# Reshaping a minibinder against UPF0125 protein USCGTAYLOR_01621

A lone phenylalanine sits on a loop in an arginine-rich site on UPF0125 protein USCGTAYLOR_01621, from Gammaproteobacteria. That site is the target of an 82-residue helical minibinder.

Target sequence: MEPGGNASVAIRVAYSTREEQVIIELSVPHGTTIQEAIQRSGILNRYPDIDLRRQGVGVFGQARALDYCPRTGDRIEIYRPLVLDPKEARRKRKKSI

Starting binder: MDEEREELIEMIKALRKAIEKALEKPDGKEDSDKIILAYMRLQTELDEDGEPDEEVYEMFESLEPLFNEWADKIRAAREAAQ

A model of the two together, with the target as the first chain:
Amino acid sequence: MEPGGNASVAIRVAYSTREEQVIIELSVPHGTTIQEAIQRSGILNRYPDIDLRRQGVGVFGQARALDYCPRTGDRIEIYRPLVLDPKEARRKRKKSI
Amino acid sequence: MDEEREELIEMIKALRKAIEKALEKPDGKEDSDKIILAYMRLQTELDEDGEPDEEVYEMFESLEPLFNEWADKIRAAREAAQ
Repeated sequence: MEPGGNASVAIRVAYSTREEQVIIELSVPHGTTIQEAIQRSGILNRYPDIDLRRQGVGVFGQARALDYCPRTGDRIEIYRPLVLDPKEARRKRKKSI
Repeated sequence: MDEEREELIEMIKALRKAIEKALEKPDGKEDSDKIILAYMRLQTELDEDGEPDEEVYEMFESLEPLFNEWADKIRAAREAAQ
């Protein structure tokens, strides 16, 4: 039987640009939110254009709110910025060039 | 022949193979970081390049059902391991 939950959780933060694919591993206190974990990872300093108000986040492919508290083993994923209309974005890409 | 286009096609093919292989595993965890990073990179490439290529977009869109099945498998395996 293990003692009750420990004070920290081991997690990962994943982000991809055209040039780089990044996984940052870190330990955060139990009860840390996704938003705080992303801040503590340093990834916002590395990629200052990330705007969590416009970019979705998730865990294992499932969208989560910024106040979700990850568990040990979770991979936090920062997705591409929200587009206005996926249908319009696809038509616009089809017409360029 | 556009080298950038061929590179995207090869990336999509490689990702499809990786997802299919991961789906053969009981929990789907093998290469999970590589799969998600490759998927996110492809999304970025297709959004930022603005290159209209119907074949490439169709190939990438065809991955979505496989990717979703794989992601569901990982989540289910994580819940079962609690």

Binder helix 2 crosses the target's strands toward R18 and R80, while helix 3 meets the phenylalanine, target F60. Every binding verdict here is computed from predicted structures, with nothing measured.

Each mutant is compared with the parent sequence, the best design so far, and its replacements carry forward only if it ranks higher. Replaced residues belong to the binder, and the residues they touch belong to the target.

## R41K, Q43E, E45D and R78G

Q: On helix 2, R41 grazes the target, Q43 touches R80 and E45 pairs with R18. On helix 3, R78 engages F60, T72 and D74. Should I expect these replacements to leave binding intact, or change it?

A: Expect a change for the worse. The mutant cannot be placed reliably. Glycine removes a well-connected side chain and tends to loosen helices, making R78G a plausible cause.

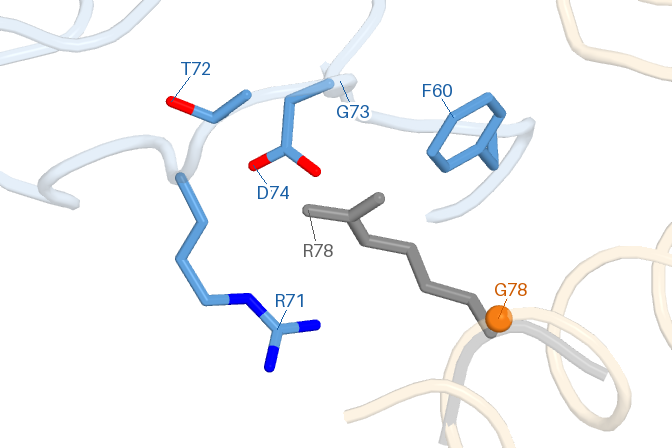
R78G, laid onto the earlier design's pose, with the old side chain gray, the new residue orange and target F60, T72 and D74 blue. Throughout, dashed lines are the polar contacts of just the one model drawn; a bond that most other predictions lack is treated as absent in the text.

## S32D, Q43V, E48Q and P52A

Q: Helix 2's S32 hydrogen-bonds to target R75, Q43 touches R80, E48 skims R18 and loop residue P52 skims R93. Is replacing them deleterious to binding?

A: Yes, it is predicted to be deleterious. No dependable pose emerges, so contacts cannot explain why.

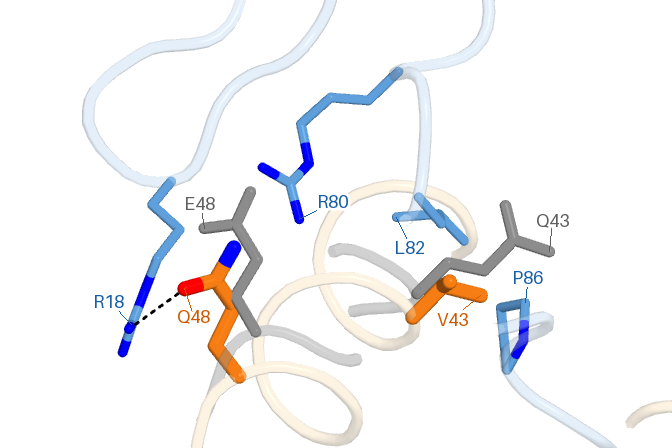
Q43V and E48Q near target R18, R80 and L82.

## L37I, E51R, Y57W and A71K

Q: Helix 2's L37 rests on Q21 and I23. Loop residue E51 and helix 3's Y57 graze R93, and A71 grazes F60. What is the expected binding outcome?

A: Likely impaired relative to the parent sequence. Placement is uncertain, though added positive charge may suit this basic site poorly.

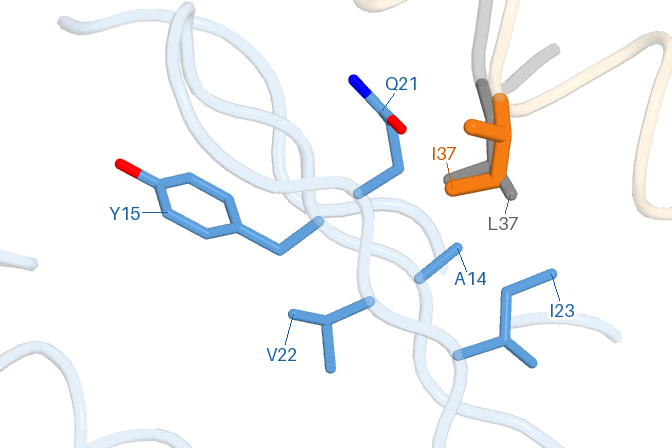
L37I beside target Q21, V22 and I23.

## M40L and Y57F

Q: M40, midway along helix 2, lies against A14, Y15, S16 and Y79, while Y57 hardly reaches R93. Should I expect binding to hold or change?

A: Expect a large change for the better. L40 keeps A14, Y15 and Y79, and F57 settles against L82 and V83. Binder Q43 and T44 gain hydrogen bonds to the target backbone, and binder L46 reaches L82.

Leucine is less flexible than methionine and may seat the helix more neatly, while losing tyrosine's hydroxyl probably suits the greasy loop. Neither is tested alone, and both enter the parent sequence.

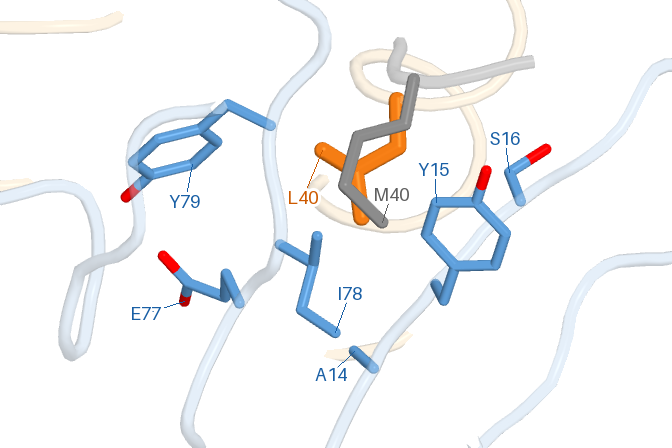
M40L among target A14, Y15, S16 and Y79.

## R41N and F67Y

Q: R41 brushes S16, T17, R18 and Q21, and helix 3's F67 leans on G61. Are these replacements deleterious?

A: Yes, severely so in the prediction. Without a trustworthy pose, the cause stays open.

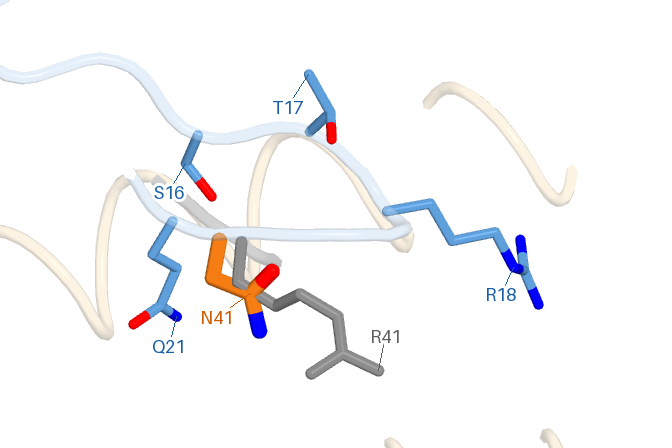
R41N near target S16, T17, R18 and Q21.

## R41T, T44Y, E48Q and G50Q

Q: R41 makes glancing contacts, T44 bonds to the S16 backbone, and E48 now pairs with R18 and R80. Loop residue G50 has no steady partner. What outcome is expected?

A: Binding is likely impaired. T41 bonds to S16 and Q21 and Y44 reaches R18, but position 44's hydrogen bond and E48's salt bridges disappear. Those losses may outweigh the gains.

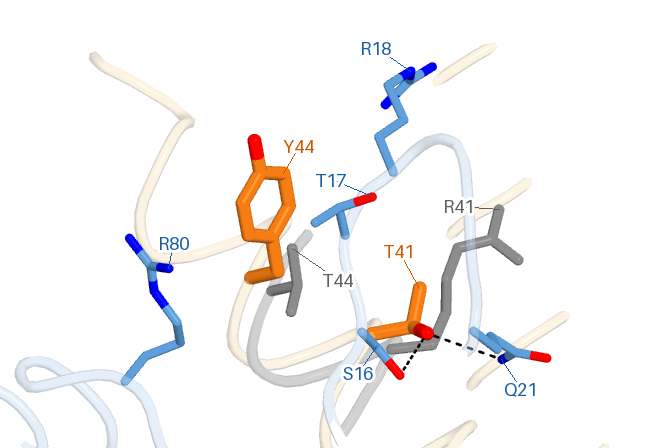
T44Y and R41T with target S16, R18, Q21 and R80.

## M1S and I74V

Q: M1, at the chain's start, has no lasting contact, while helix 3's I74 rests on F60. Should I expect binding to stay intact?

A: Yes, predicted binding is about the same. V74 still meets F60, suggesting that a smaller hydrophobic side chain suffices. Neither replacement is kept.

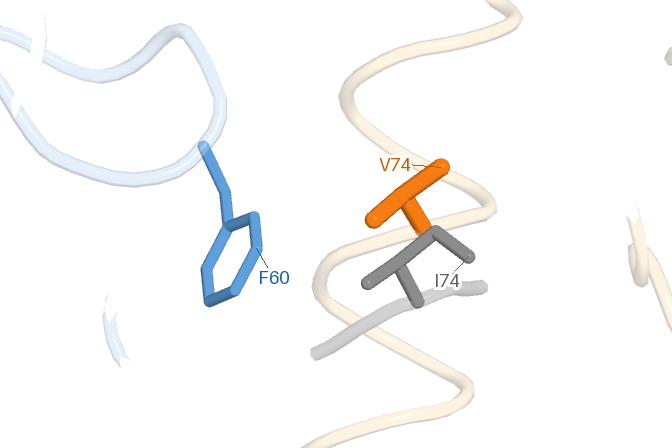
I74V against target F60.

## E45K and E48A

Q: Both glutamates form salt bridges with R18, and E48 also pairs with R80. Is replacing them deleterious?

A: Yes, the predicted damage is large. K45 loses steady contact, and A48 touches R18 without a salt bridge. Removing two acids and adding a base beside arginines probably spoils the charge match.

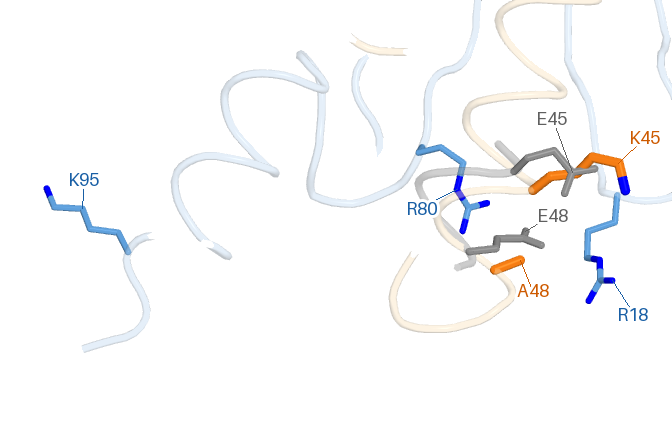
E48A and E45K near target R18 and R80.

## R41Q, E48D, R75V and R78M

Q: R41 skims the target and E48 pairs with R18 and R80. On helix 3, binder R75 bonds to F60 and Q62, and R78 to T72, G73 and D74. What is the expected outcome?

A: Binding is likely much impaired, and no convincing pose forms. Valine and methionine cannot reproduce the arginines' polar bonds, which may contribute.

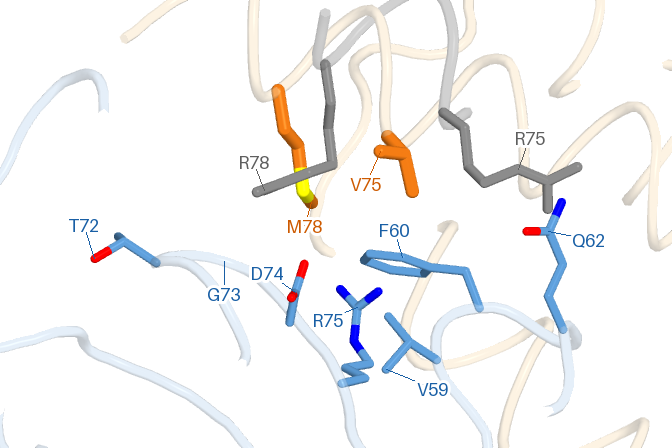
R78M and R75V around target F60, Q62, T72 and D74.

## I36A, R41Q, T44A and R75V

Q: Helix 2's I36 covers target R75 and E77, and R41 grazes Q21. T44 bonds to S16, and binder R75 to F60 and Q62. Should I expect binding to change?

A: Yes, for the worse in the model. Q41 gains bonds to R18 and Q21, but A36 loses E77, and A44 and V75 lack their predecessors' hydrogen bonds. The shorter side chains probably give up too much.

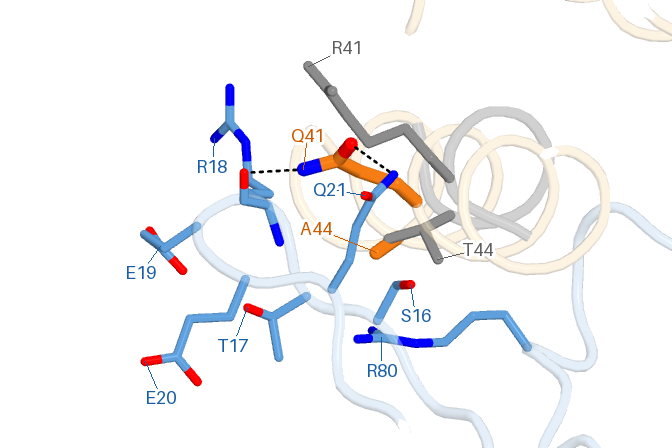
R41Q and T44A beside target S16, T17, R18 and Q21.

## E48D and R75V

Q: E48 bridges R18 and R80, while binder R75 bonds to Q62 and the F60 backbone. Is this pair of replacements deleterious?

A: Yes, predicted binding weakens. D48 keeps both salt bridges, whereas V75 merely touches Q62. That points toward the lost arginine, although the shorter acid may also matter.

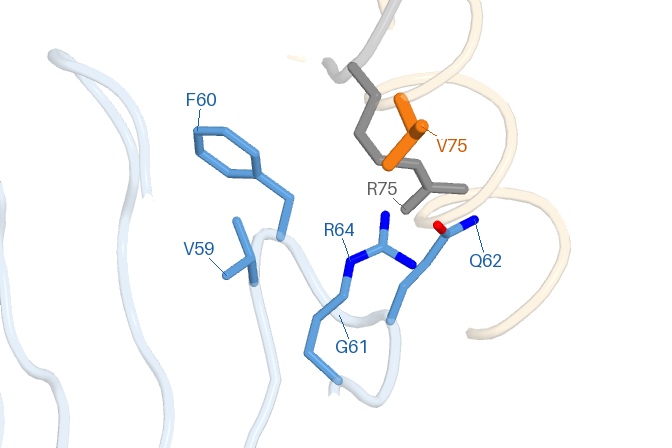
R75V near target F60, G61 and Q62.

## T44A, E45I, E58A and A71N

Q: T44 bonds to S16 and E45 pairs with R18. On helix 3, E58 has no steady partner and A71 skims F60 and G61. What binding outcome is expected?

A: Likely improved relative to the parent sequence. N71 nestles against F60 and G61 and bonds to target R75. A44 still touches T17 and R80, I45 lies along R18, and A58 stays clear. Binder L37 and R41 gain hydrogen bonds to S16 and R18, respectively.

Asparagine's amide and a subtly reseated helix 2 may repay the polar contacts lost at binder positions 32, 33, 44 and 45. All four replacements carry forward, sharing the credit.

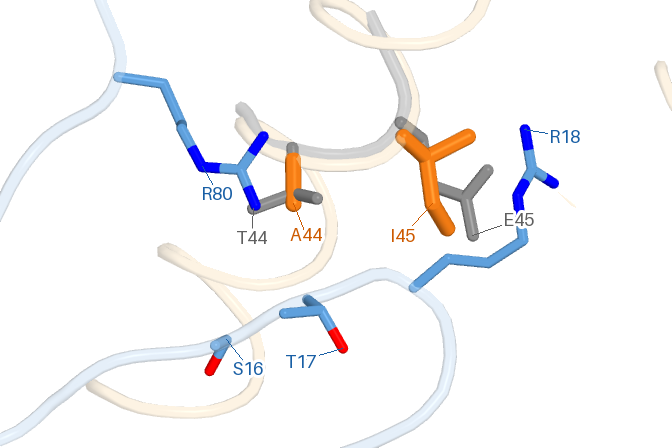
T44A and E45I with target S16, T17, R18 and R80.

## I36A, R41Q, E48D and V56L

Q: I36 covers target R75 and E77, R41 bonds to the R18 backbone, and E48 bridges R18 and R80. Helix 3's V56 makes no regular contact. Should I expect binding to hold or change?

A: Expect it to worsen. Q41 adds hydrogen bonds, but A36 loses E77 and D48 loses R80. Reduced reach is a plausible explanation.

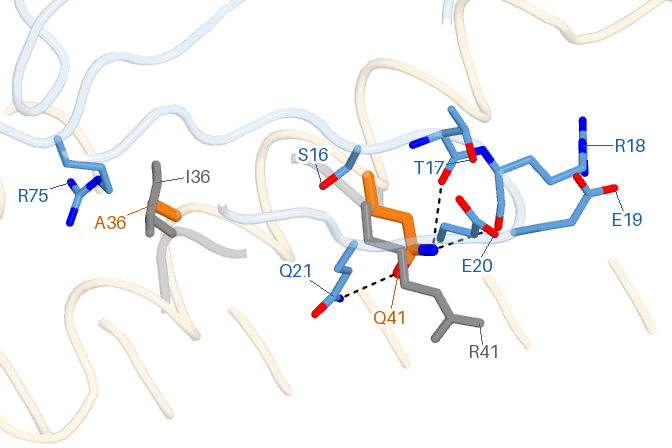
R41Q and I36A near target T17, R18, Q21 and R75.

## S32W, I74S, R75F and R78Y

Q: S32 now only brushes target R75. Binder I74, R75 and R78 surround F60, with R78 also pairing with D74. Are these replacements deleterious?

A: Yes, strongly so by prediction. W32 leans on target R75 and Y78 keeps the bonds to T72 and G73, but the D74 salt bridge goes. F75 loses the F60 backbone bond, and S74 scarcely reaches the ring. Aromatic bulk apparently cannot make up for these losses.

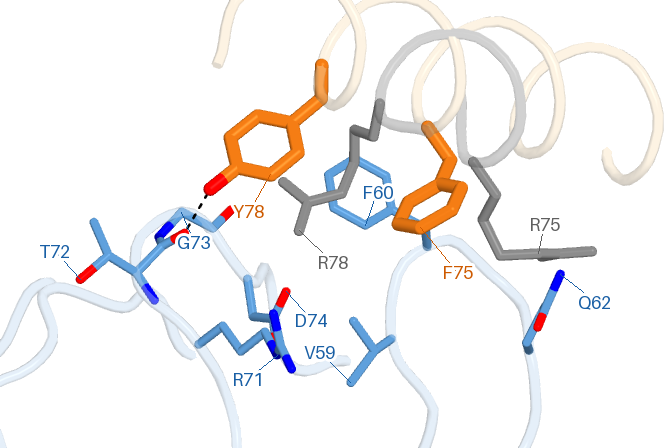
R78Y and R75F around target F60, T72, G73 and D74.

## F67Y and R75V

Q: F67 now lacks a steady contact, while binder R75 holds F60 and Q62. What is the expected outcome?

A: Binding is likely far weaker. Y67 grazes G61 and E77, V75 nearly lets go of F60, and binder W70 loses target R75. Helix 3 may sit less securely.

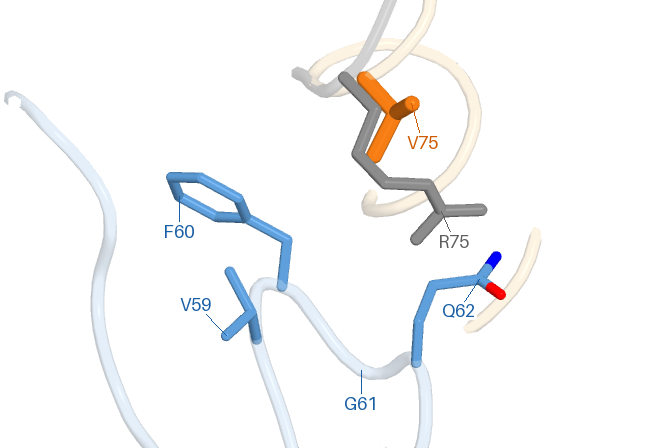
R75V beside target V59, F60, G61 and Q62.

## A44S and D47P

Q: A44 fits against T17 and R80, and D47, late in helix 2, pairs with R80. Should I expect binding to stay intact?

A: No, expect a large change for the worse. Both new residues make only faint contact, and binder Q43, E48 and D49 also lose polar bonds. Proline removes a charge and probably distorts the helix end.

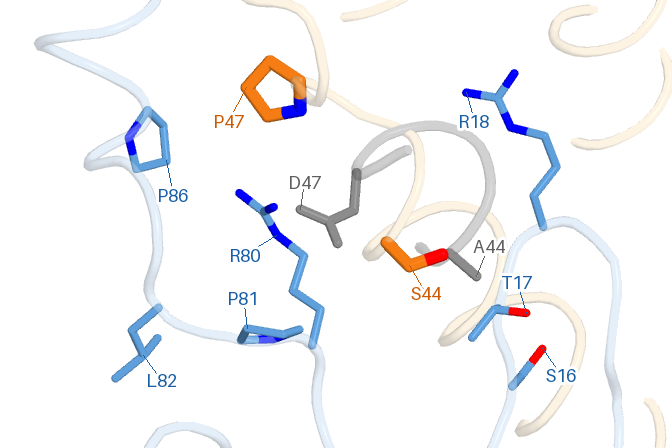
A44S and D47P near target T17, R18 and R80.

## A44V and E48D

Q: A44 touches T17 and R80, and E48 spans R18 and R80. Is replacing them deleterious?

A: Yes, according to the prediction. V44 reaches R18, but D48 pairs only with R80, and binder L37 and Q43 lose hydrogen bonds. Valine may crowd the helix outward while aspartate falls short.

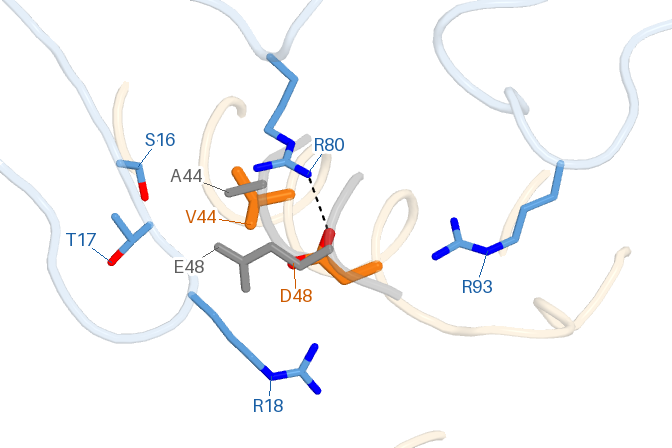
A44V and E48D with target T17, R18 and R80.

## L40M and R41N

Q: L40 sits on A14, Y15 and Y79, and R41 engages R18 and Q21. What binding outcome is expected?

A: Likely greatly impaired. N41 still bonds to the target backbone, but M40 trades Y79 for E77, and binder E48 loses both salt bridges. Helix 2 may shift, and either replacement could be responsible.

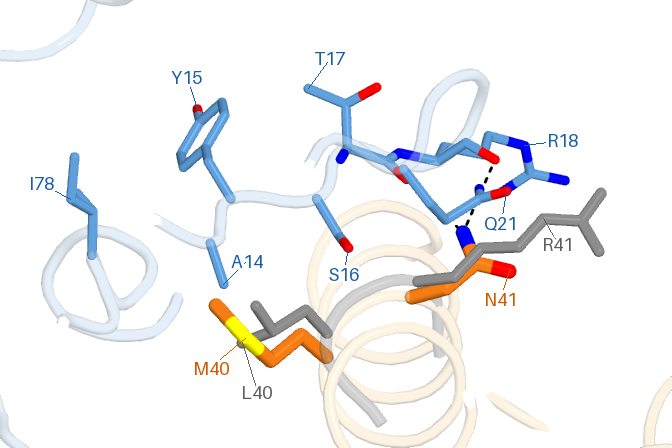
L40M and R41N among target A14, Y15, R18 and Q21.

## What this target wants from a binder

The best design carries M40L, T44A, E45I, Y57F, E58A and A71N. It is predicted to bind far better than the start, with a confidently modelled interface.

Final binder: MDEEREELIEMIKALRKAIEKALEKPDGKEDSDKIILAYLRLQAILDEDGEPDEEVFAMFESLEPLFNEWNDKIRAAREAAQ

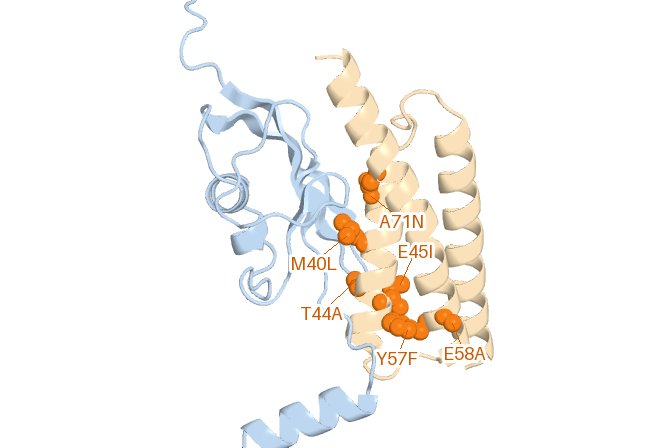
The final complex, with the target pale blue, the binder pale orange and side chains that differ from the start as orange spheres.

Every mutant combines replacements, so preferences at single positions are inferences. The predictions favor a hydrophobic stripe of binder I36, L37 and L40 across the target's strands, with F57 against target L82 and L84. On helix 2, they favor R41 bonding to the target backbone, a small A44, and acidic D47, E48 and D49 facing target R18 and R80. Binder position 45 can be hydrophobic.

Around target F60, they favor packing combined with polar bonds: binder N71, isoleucine or valine at 74, and arginines at 75 and 78.

They disfavor replacing those arginines, trimming I36, putting proline late in helix 2, or swapping acid for base beside target R18. Every mutant carrying F67Y or replacing R41 or E48 also fares worse, even those that gain hydrogen bonds.